The starting design is an antibody Fv set against a PsbP-related protein from Bacteroidota.

Target: MIKTLTSLLLISYVAVGQNNVEQTSNTTNWKSLDHHSYSIKYPSHWELNESGEMGTSLIILSPLESEKDTFRENVNLLIQDLTGLDIDLDQYTKISEDQMKSMFTNYTLIENKRINKNNDEFHKVIYVVDNGFYLLQFEQYFRVSDDKAYVLTFTSEKEKFETYRVTGEKILNSFLLKK

Starting design: VH: EVQLQESGPSLVKPSQTLSLTCSVTGDSVAKDFWSWIRKFPGNKLEYMGYIETGGRTNYHPSLKSRISITRDTSKNQYYLQLNSVTTEDTATYYCASVSKDVWGAGTTVTVSS VL: DIVLTQSPATLSVTPGDSVSLSCRASQSVDNRLHWYQQKSHESPRLLIKYRHQLNSGIPSRFSGSGSGTDFTLSINSVETEDFGMYFCQQPDPQLSTFGGGTKLEIK

The two are predicted to dock like this:
Amino acid sequence: MIKTLTSLLLISYVAVGQNNVEQTSNTTNWKSLDHHSYSIKYPSHWELNESGEMGTSLIILSPLESEKDTFRENVNLLIQDLTGLDIDLDQYTKISEDQMKSMFTNYTLIENKRINKNNDEFHKVIYVVDNGFYLLQFEQYFRVSDDKAYVLTFTSEKEKFETYRVTGEKILNSFLLKK
Amino acid sequence: EVQLQESGPSLVKPSQTLSLTCSVTGDSVAKDFWSWIRKFPGNKLEYMGYIETGGRTNYHPSLKSRISITRDTSKNQYYLQLNSVTTEDTATYYCASVSKDVWGAGTTVTVSS
Amino acid sequence: DIVLTQSPATLSVTPGDSVSLSCRASQSVDNRLHWYQQKSHESPRLLIKYRHQLNSGIPSRFSGSGSGTDFTLSINSVETEDFGMYFCQQPDPQLSTFGGGTKLEIK
């Protein structure tokens, strides 16, 4: 039905990358990305990719743990234009859930709730997908504003989720829409 | 229940194209990832490639110049095409669902004059 | 390419024995290693996924362990239906590879 929503469910691509290591400190310093429509913060030793890869507005990647690390935990932002579709947050999240179930055989929902605080309304989901290549856990925050969907996704291997959860959620919670 | 079945020739001459069909029942070939794997004489397994939900493909680098994996969602089938075969391509060929671990029974293809 | 080396090549045992099969990767695969069984005239069957997760319908006498480059499939009290080939796989979506296999045969 709405093909543009399908891209929100893409599995994270692990970039084979250059060494991006902050060699001088264990202390996490955070950077701000200040876009005209939003802002977001992330640790200075995480890598920012704004290339538009996989249709994302940005990808924030954990540091490589070794030369041979094959998966990088990440937060990405997808912005989808909803102009002319008349879709609100309730409809968007329902469509997204139905698409996830239809695309992934091994999908398991862990958490699904609406959060409304400090004039910030978003929908939170946590789920696991086993696609045969990776066993992944996702934490997503959905927002709809000004005929756009803003979808933040923290992606981790399931076994490492709790290790990265605090940092991943701090990145997610730092996101602010500019109205 | 998901089932996969390979079909195609059991004998192919060198330099010809090997074409195999995987017929899928019990699930949609448009969903998840679908692969071709072959087993050589001597029990060596080779992951040949796959087609993903969006129709993108990924191929073993050594086969990339000769392999094609395609699908037909209306027939619920996906296909292997391997060009310019040699006797080294003699193997049992399996189609398999990546995420569900369902394999076809396998089809043995001999490449011989 | 990530090369998986399985050892021993052949393991001869009596039903009731407990055994361990080794898979060593040429570079770290983190926790992503699968184990398959293939009996004569059958398709491969997934036993263990992501180094230690027992696949649905697989008996609990099978277990997996390891991480990084060294992985083990353990069979506690081998049964007669367990004889056959065992393969490890690293499932990298850019290039998945299999080990050369271990043959488990009756002594």

Numbering is sequential along each chain; binder residues are marked heavy or light, and unmarked ones are the target's. Both chains gather around Phe133, which meets heavy Phe33, heavy Tyr50, light Tyr50, light Pro91 and light Pro93. Heavy Asp32 hydrogen-bonds to Thr105, while light Asp30 lies near the like charges of Asp69 and Glu157. All structures and mutation effects here are computed, not measured.

## Candidate 1

Problem: What is expected from glutamate in place of heavy Asp32, glycine in place of heavy Phe33 and serine in place of light Gln53?

Solution: Predicted binding is impaired relative to the start, our first baseline. The longer acid loses the hydrogen bonds to Thr105, glycine offers Phe133 no ring, and the antibody shifts.

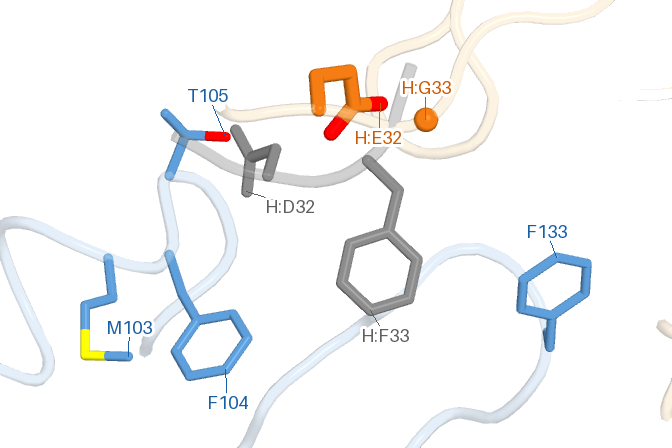
Heavy Glu32 and heavy Gly33 near Thr105 and Phe133, with old side chains gray, new ones orange and target residues blue. Dashes in these pictures mark polar contacts in a single prediction; the description keeps to bonds found in a majority of the models.

## Candidate 2

Problem: Do tyrosine in place of heavy Thr53, asparagine in place of heavy Lys100 and serine in place of light Asn31 destabilize the complex?

Solution: No, its predicted stability rises. Threonine only grazes Met103, whereas tyrosine rests against both Met103 and Phe104. The other mutations preserve existing contacts, so hydrophobic packing is a plausible, unisolated cause. All three enter the baseline.

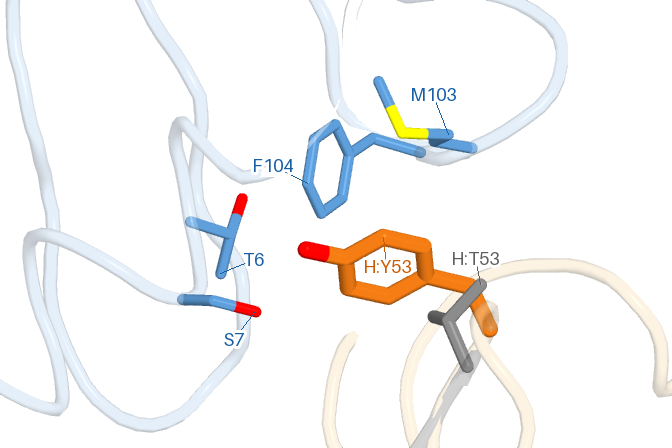
Tyrosine in place of heavy Thr53, beside Met103 and Phe104.

## Candidate 3

Problem: Leucine in place of heavy Asn100, lysine in place of light Arg32 and tryptophan in place of light Pro91 leave binding about equal. True or false?

Solution: False; predicted binding is far worse, with no reliable placement. In the baseline, the arginine engages Thr70, Tyr134 and Glu157, and the proline touches Phe133. Lysine may miss those partners, and tryptophan may crowd the site.

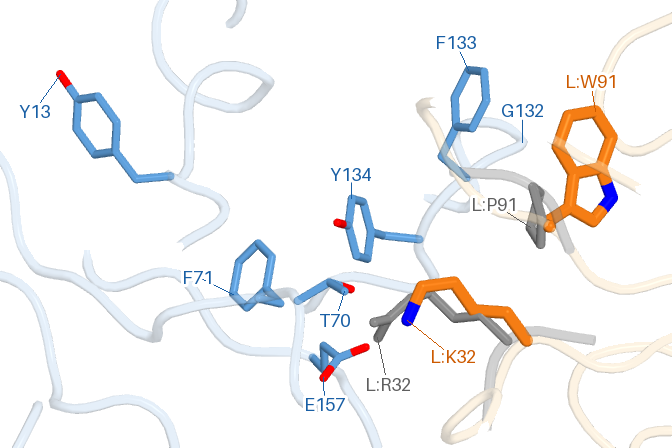
Light Lys32 and light Trp91, with Phe133, Tyr134 and Glu157.

## Candidate 4

Problem: Do glutamate in place of heavy Asp27, valine in place of heavy Tyr50 and asparagine in place of light Asp30 weaken or strengthen association?

Solution: They are predicted to weaken it. Asparagine turns repulsion with Glu157 into a hydrogen bond but forfeits a salt bridge to Lys160. Glutamate loses a hydrogen bond to Thr105, and valine hardly reaches Phe133.

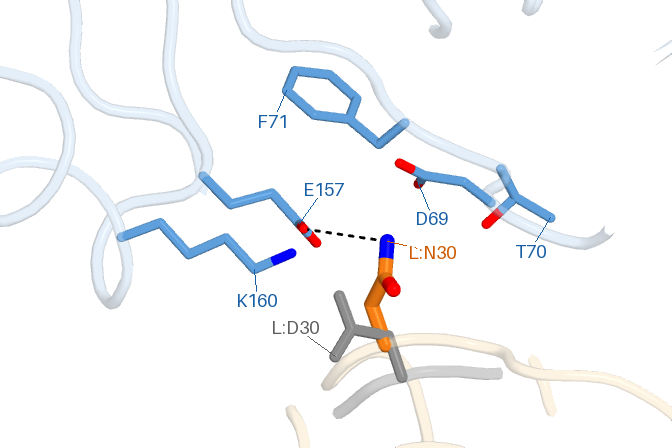
Asparagine in place of light Asp30, near Glu157 and Lys160.

## Candidate 5

Problem: Is binding tighter, looser or the same with tyrosine in place of light Asp30, glycine in place of light Asp92 and lysine in place of light Pro93?

Solution: Much looser, by prediction, and no dependable structure emerges. The baseline proline lies against Leu10, Phe133 and Tyr134, a hydrophobic patch that may suit charged lysine poorly.

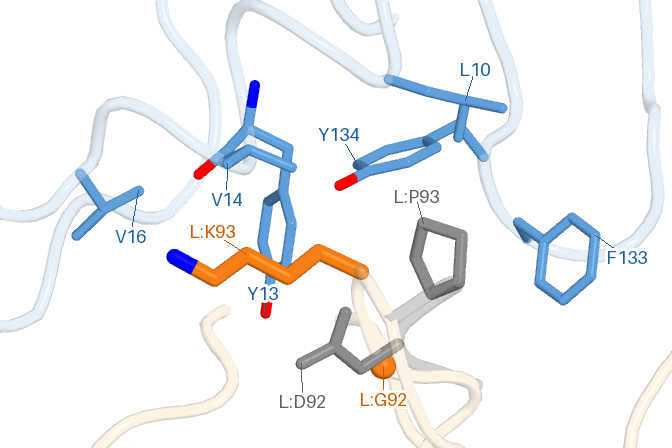
Light Lys93 and light Gly92, overlaid on the baseline pose near Phe133 and Tyr134.

## Candidate 6

Problem: What should follow from serine in place of heavy Asp32, aspartate in place of heavy Glu52 and alanine in place of heavy Tyr53?

Solution: Binding is expected to suffer. Serine drops the hydrogen bonds to Met103 and Thr105, and alanine loses the packing against Met103 and Phe104. Neither acid at heavy 52 makes lasting contact.

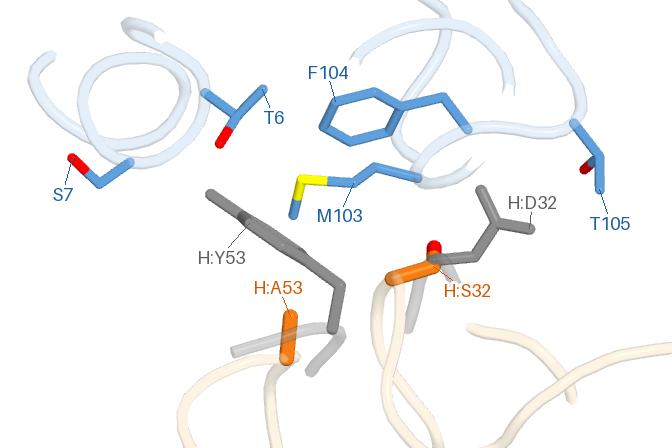
Heavy Ser32 and heavy Ala53, with Met103, Phe104 and Thr105.

## Candidate 7

Problem: Do tyrosine in place of heavy Lys31, threonine in place of heavy Arg56 and histidine in place of light Lys49 make association less stable?

Solution: Yes, much less stable in the model. Tyrosine loses lysine's hydrogen bond to the Lys101 backbone, histidine reduces the Asp130 salt bridge to a hydrogen bond, and the antibody moves. Heavy 56 has no consistent partner either way.

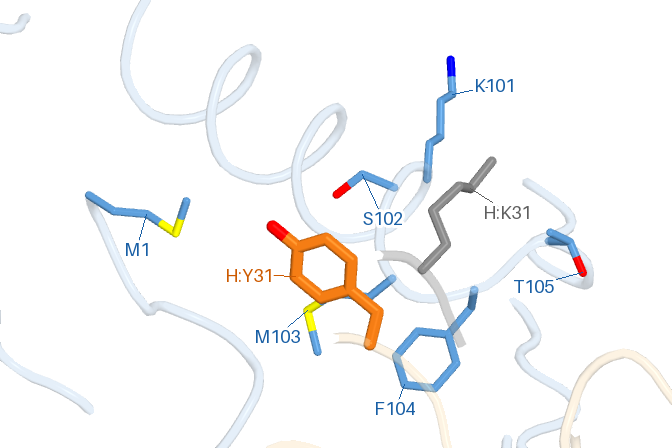
Tyrosine in place of heavy Lys31, near Lys101 and Met103.

## Candidate 8

Problem: Lysine in place of light Asp30, arginine in place of light Lys49 and phenylalanine in place of light Gln94 match the baseline. True or false?

Solution: False; computed binding is worse. Yet lysine forms salt bridges with Glu65, Asp69 and Glu157, arginine retains Asp130, and phenylalanine meets Val14 and Thr70. Heavy-chain losses at Lys101, Met103 and Thr105 may outweigh these gains.

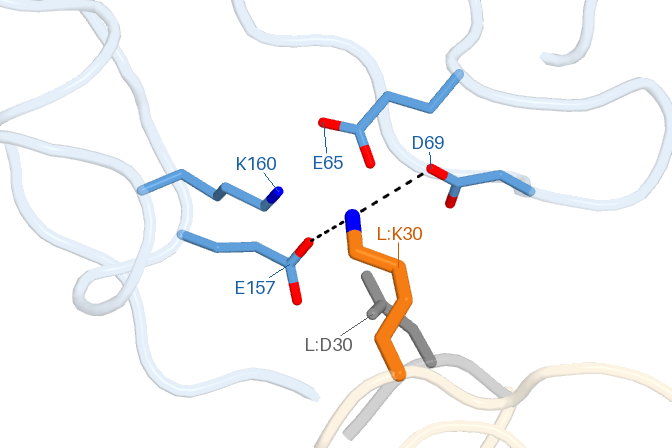
Lysine in place of light Asp30, with Glu65, Asp69 and Glu157.

## Candidate 9

Problem: Do tyrosine in place of heavy Phe33, glycine in place of light Asp30 and isoleucine in place of light Gln53 weaken or strengthen association?

Solution: They are predicted to strengthen it. Tyrosine keeps a ring against Asn131 and Phe133, and isoleucine, like glutamine, only brushes Leu135. Glycine gives up the Lys160 salt bridge but removes repulsion with Glu157. Nearby, light Ser28 and light Arg32 gain hydrogen bonds to the backbones of Lys68 and Phe133 respectively, though the arginine releases Thr70 and Glu157. The loop may settle better, but no mutation is tested alone. All three join the baseline.

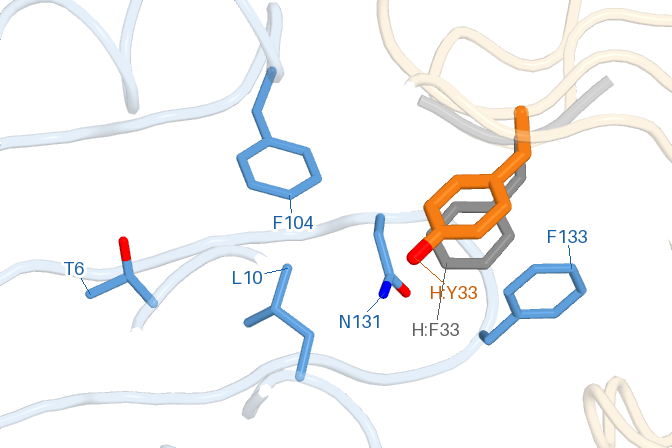
Tyrosine in place of heavy Phe33, beside Asn131 and Phe133.

## Candidate 10

Problem: What is the verdict on methionine in place of heavy Tyr50, leucine in place of light Val29 and valine in place of light Tyr50?

Solution: Far looser predicted binding, without a trustworthy pose. Light Tyr50 lies across Asp130, Phe133, Tyr134 and Leu135 and hydrogen-bonds to that stretch, work that small, nonpolar valine probably cannot do.

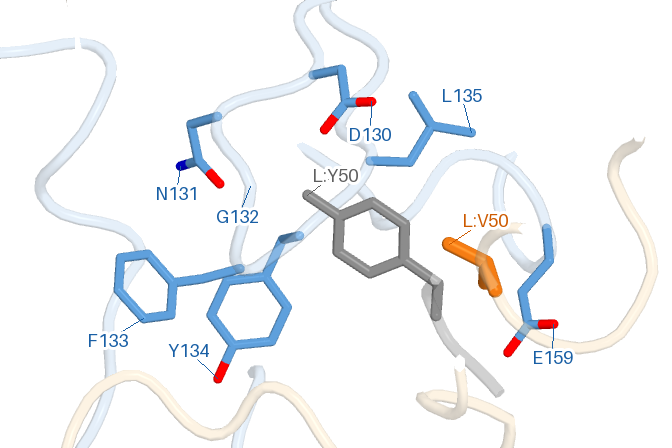
Valine in place of light Tyr50, with Asp130 through Leu135.

## Candidate 11

Problem: How should binding fare with tryptophan in place of heavy Tyr50, isoleucine in place of heavy Tyr53 and serine in place of light Arg32?

Solution: It is expected to be greatly impaired. Both heavy replacements keep their packing partners. Serine loses arginine's hydrogen bond to the Phe133 backbone and its packing against Tyr134, making it a suspect, though heavy Lys31 also loses its bond to Lys101.

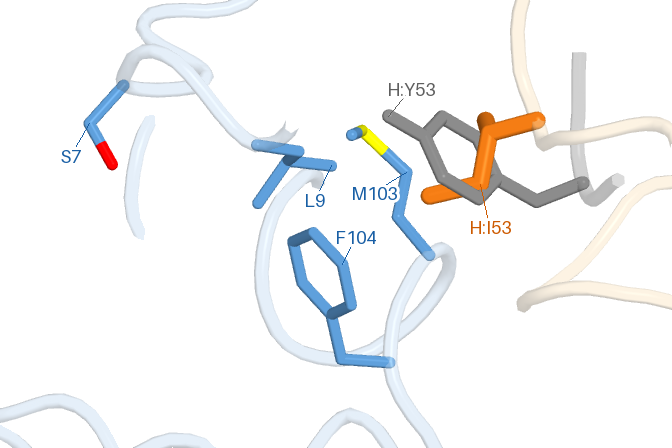
Isoleucine in place of heavy Tyr53, beside Met103 and Phe104.

## Candidate 12

Problem: Do tryptophan in place of heavy Tyr53, serine in place of light Arg32 and glutamate in place of light Lys49 destabilize association?

Solution: Yes, predicted stability falls sharply, leaving the pose uncertain. The arginine is again missing, and glutamate would probably repel Asp130, lysine's salt-bridge partner.

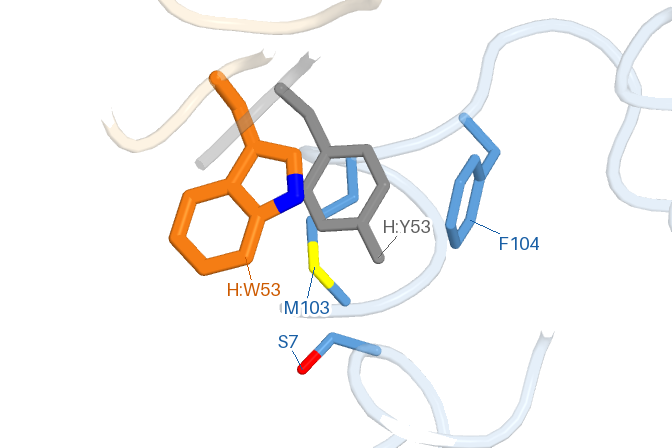
Heavy Trp53, overlaid on the baseline pose near Met103 and Phe104.

## Candidate 13

Problem: Arginine in place of light Gly30, with glycine in place of both light Ser31 and light Pro91, leaves binding unchanged. True or false?

Solution: False; modelled binding is worse. Arginine pairs with Glu65, Asp69, Glu73 and Glu157, but proline's packing against Phe133 fades, and light Ser28 releases Lys68. Light Gly31 trades serine's hydrogen bond with Glu157 for a backbone one with Glu159. The salt bridges apparently cannot compensate.

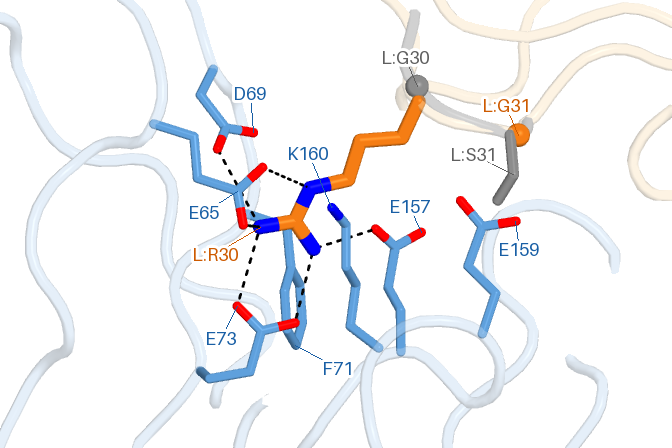
Light Arg30 and light Gly31 near Glu157 and Glu159, with the old binder laid onto the new pose.

## Candidate 14

Problem: Does phenylalanine in place of heavy Tyr50, with glutamate in place of both heavy Tyr53 and light Tyr50, weaken or strengthen association?

Solution: Predicted association weakens greatly, and no arrangement is convincing. One glutamate would face hydrophobic Met103 and Phe104, the other acidic Asp130, both probably poor exchanges for an aromatic ring.

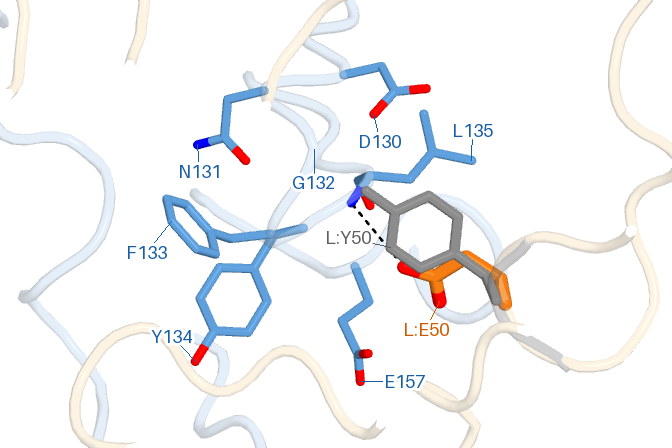
Glutamate in place of light Tyr50, with Asp130, Phe133 and Tyr134.

## Candidate 15

Problem: Is binding tighter, looser or the same with tyrosine in place of heavy Lys31, tryptophan in place of heavy Asp32 and asparagine in place of light Lys49?

Solution: Much looser, as computed, with the antibody's position unresolved. Bulky rings may disrupt the hydrogen bonds to Lys101, Met103 and Thr105, and neutral asparagine cannot form a salt bridge with Asp130.

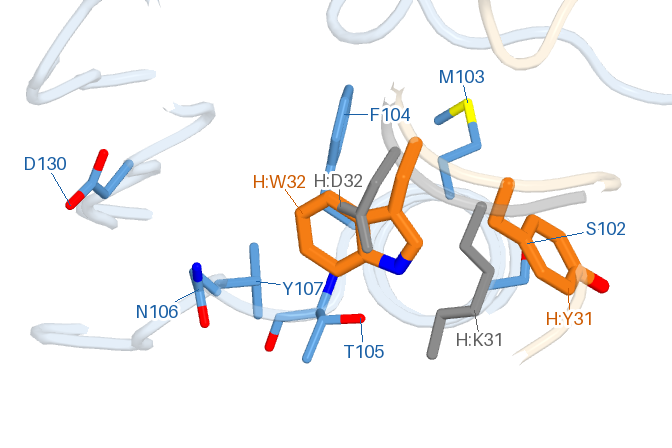
Heavy Trp32 and heavy Tyr31, overlaid on the baseline pose near Met103 and Thr105.

## What the target wants

Candidate 9, which includes the mutations of candidate 2, has the best predicted binding and a confidently modelled interface.

Final design: VH: EVQLQESGPSLVKPSQTLSLTCSVTGDSVAKDYWSWIRKFPGNKLEYMGYIEYGGRTNYHPSLKSRISITRDTSKNQYYLQLNSVTTEDTATYYCASVSNDVWGAGTTVTVSS VL: DIVLTQSPATLSVTPGDSVSLSCRASQSVGSRLHWYQQKSHESPRLLIKYRHILNSGIPSRFSGSGSGTDFTLSINSVETEDFGMYFCQQPDPQLSTFGGGTKLEIK

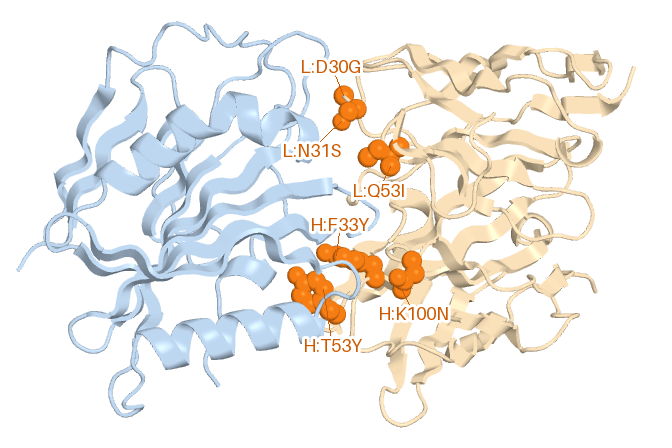
The final complex, with the target pale blue, the binder pale orange and side chains that differ from the start as orange spheres.

Because mutations come in groups, each positional preference is an inference. The predictions favor surrounding Phe133 with rings: tyrosines at heavy 33, heavy 50 and light 50, and prolines at light 91 and light 93. Beside them, they favor light Lys49 paired with Asp130, and light Arg32 lying against Tyr134.

Along Lys101 to Thr105, they favor heavy Lys31 and short aspartates at heavy 27 and heavy 32 for hydrogen bonding, with heavy Tyr53 covering Met103 and Phe104. Near Glu157, the best design uses small, neutral light Gly30 and light Ser31.

The predictions discourage shrinking or charging the ring positions, putting bulky aromatics at heavy 31 or heavy 32, and gaining salt bridges at light 30 while giving up contacts elsewhere.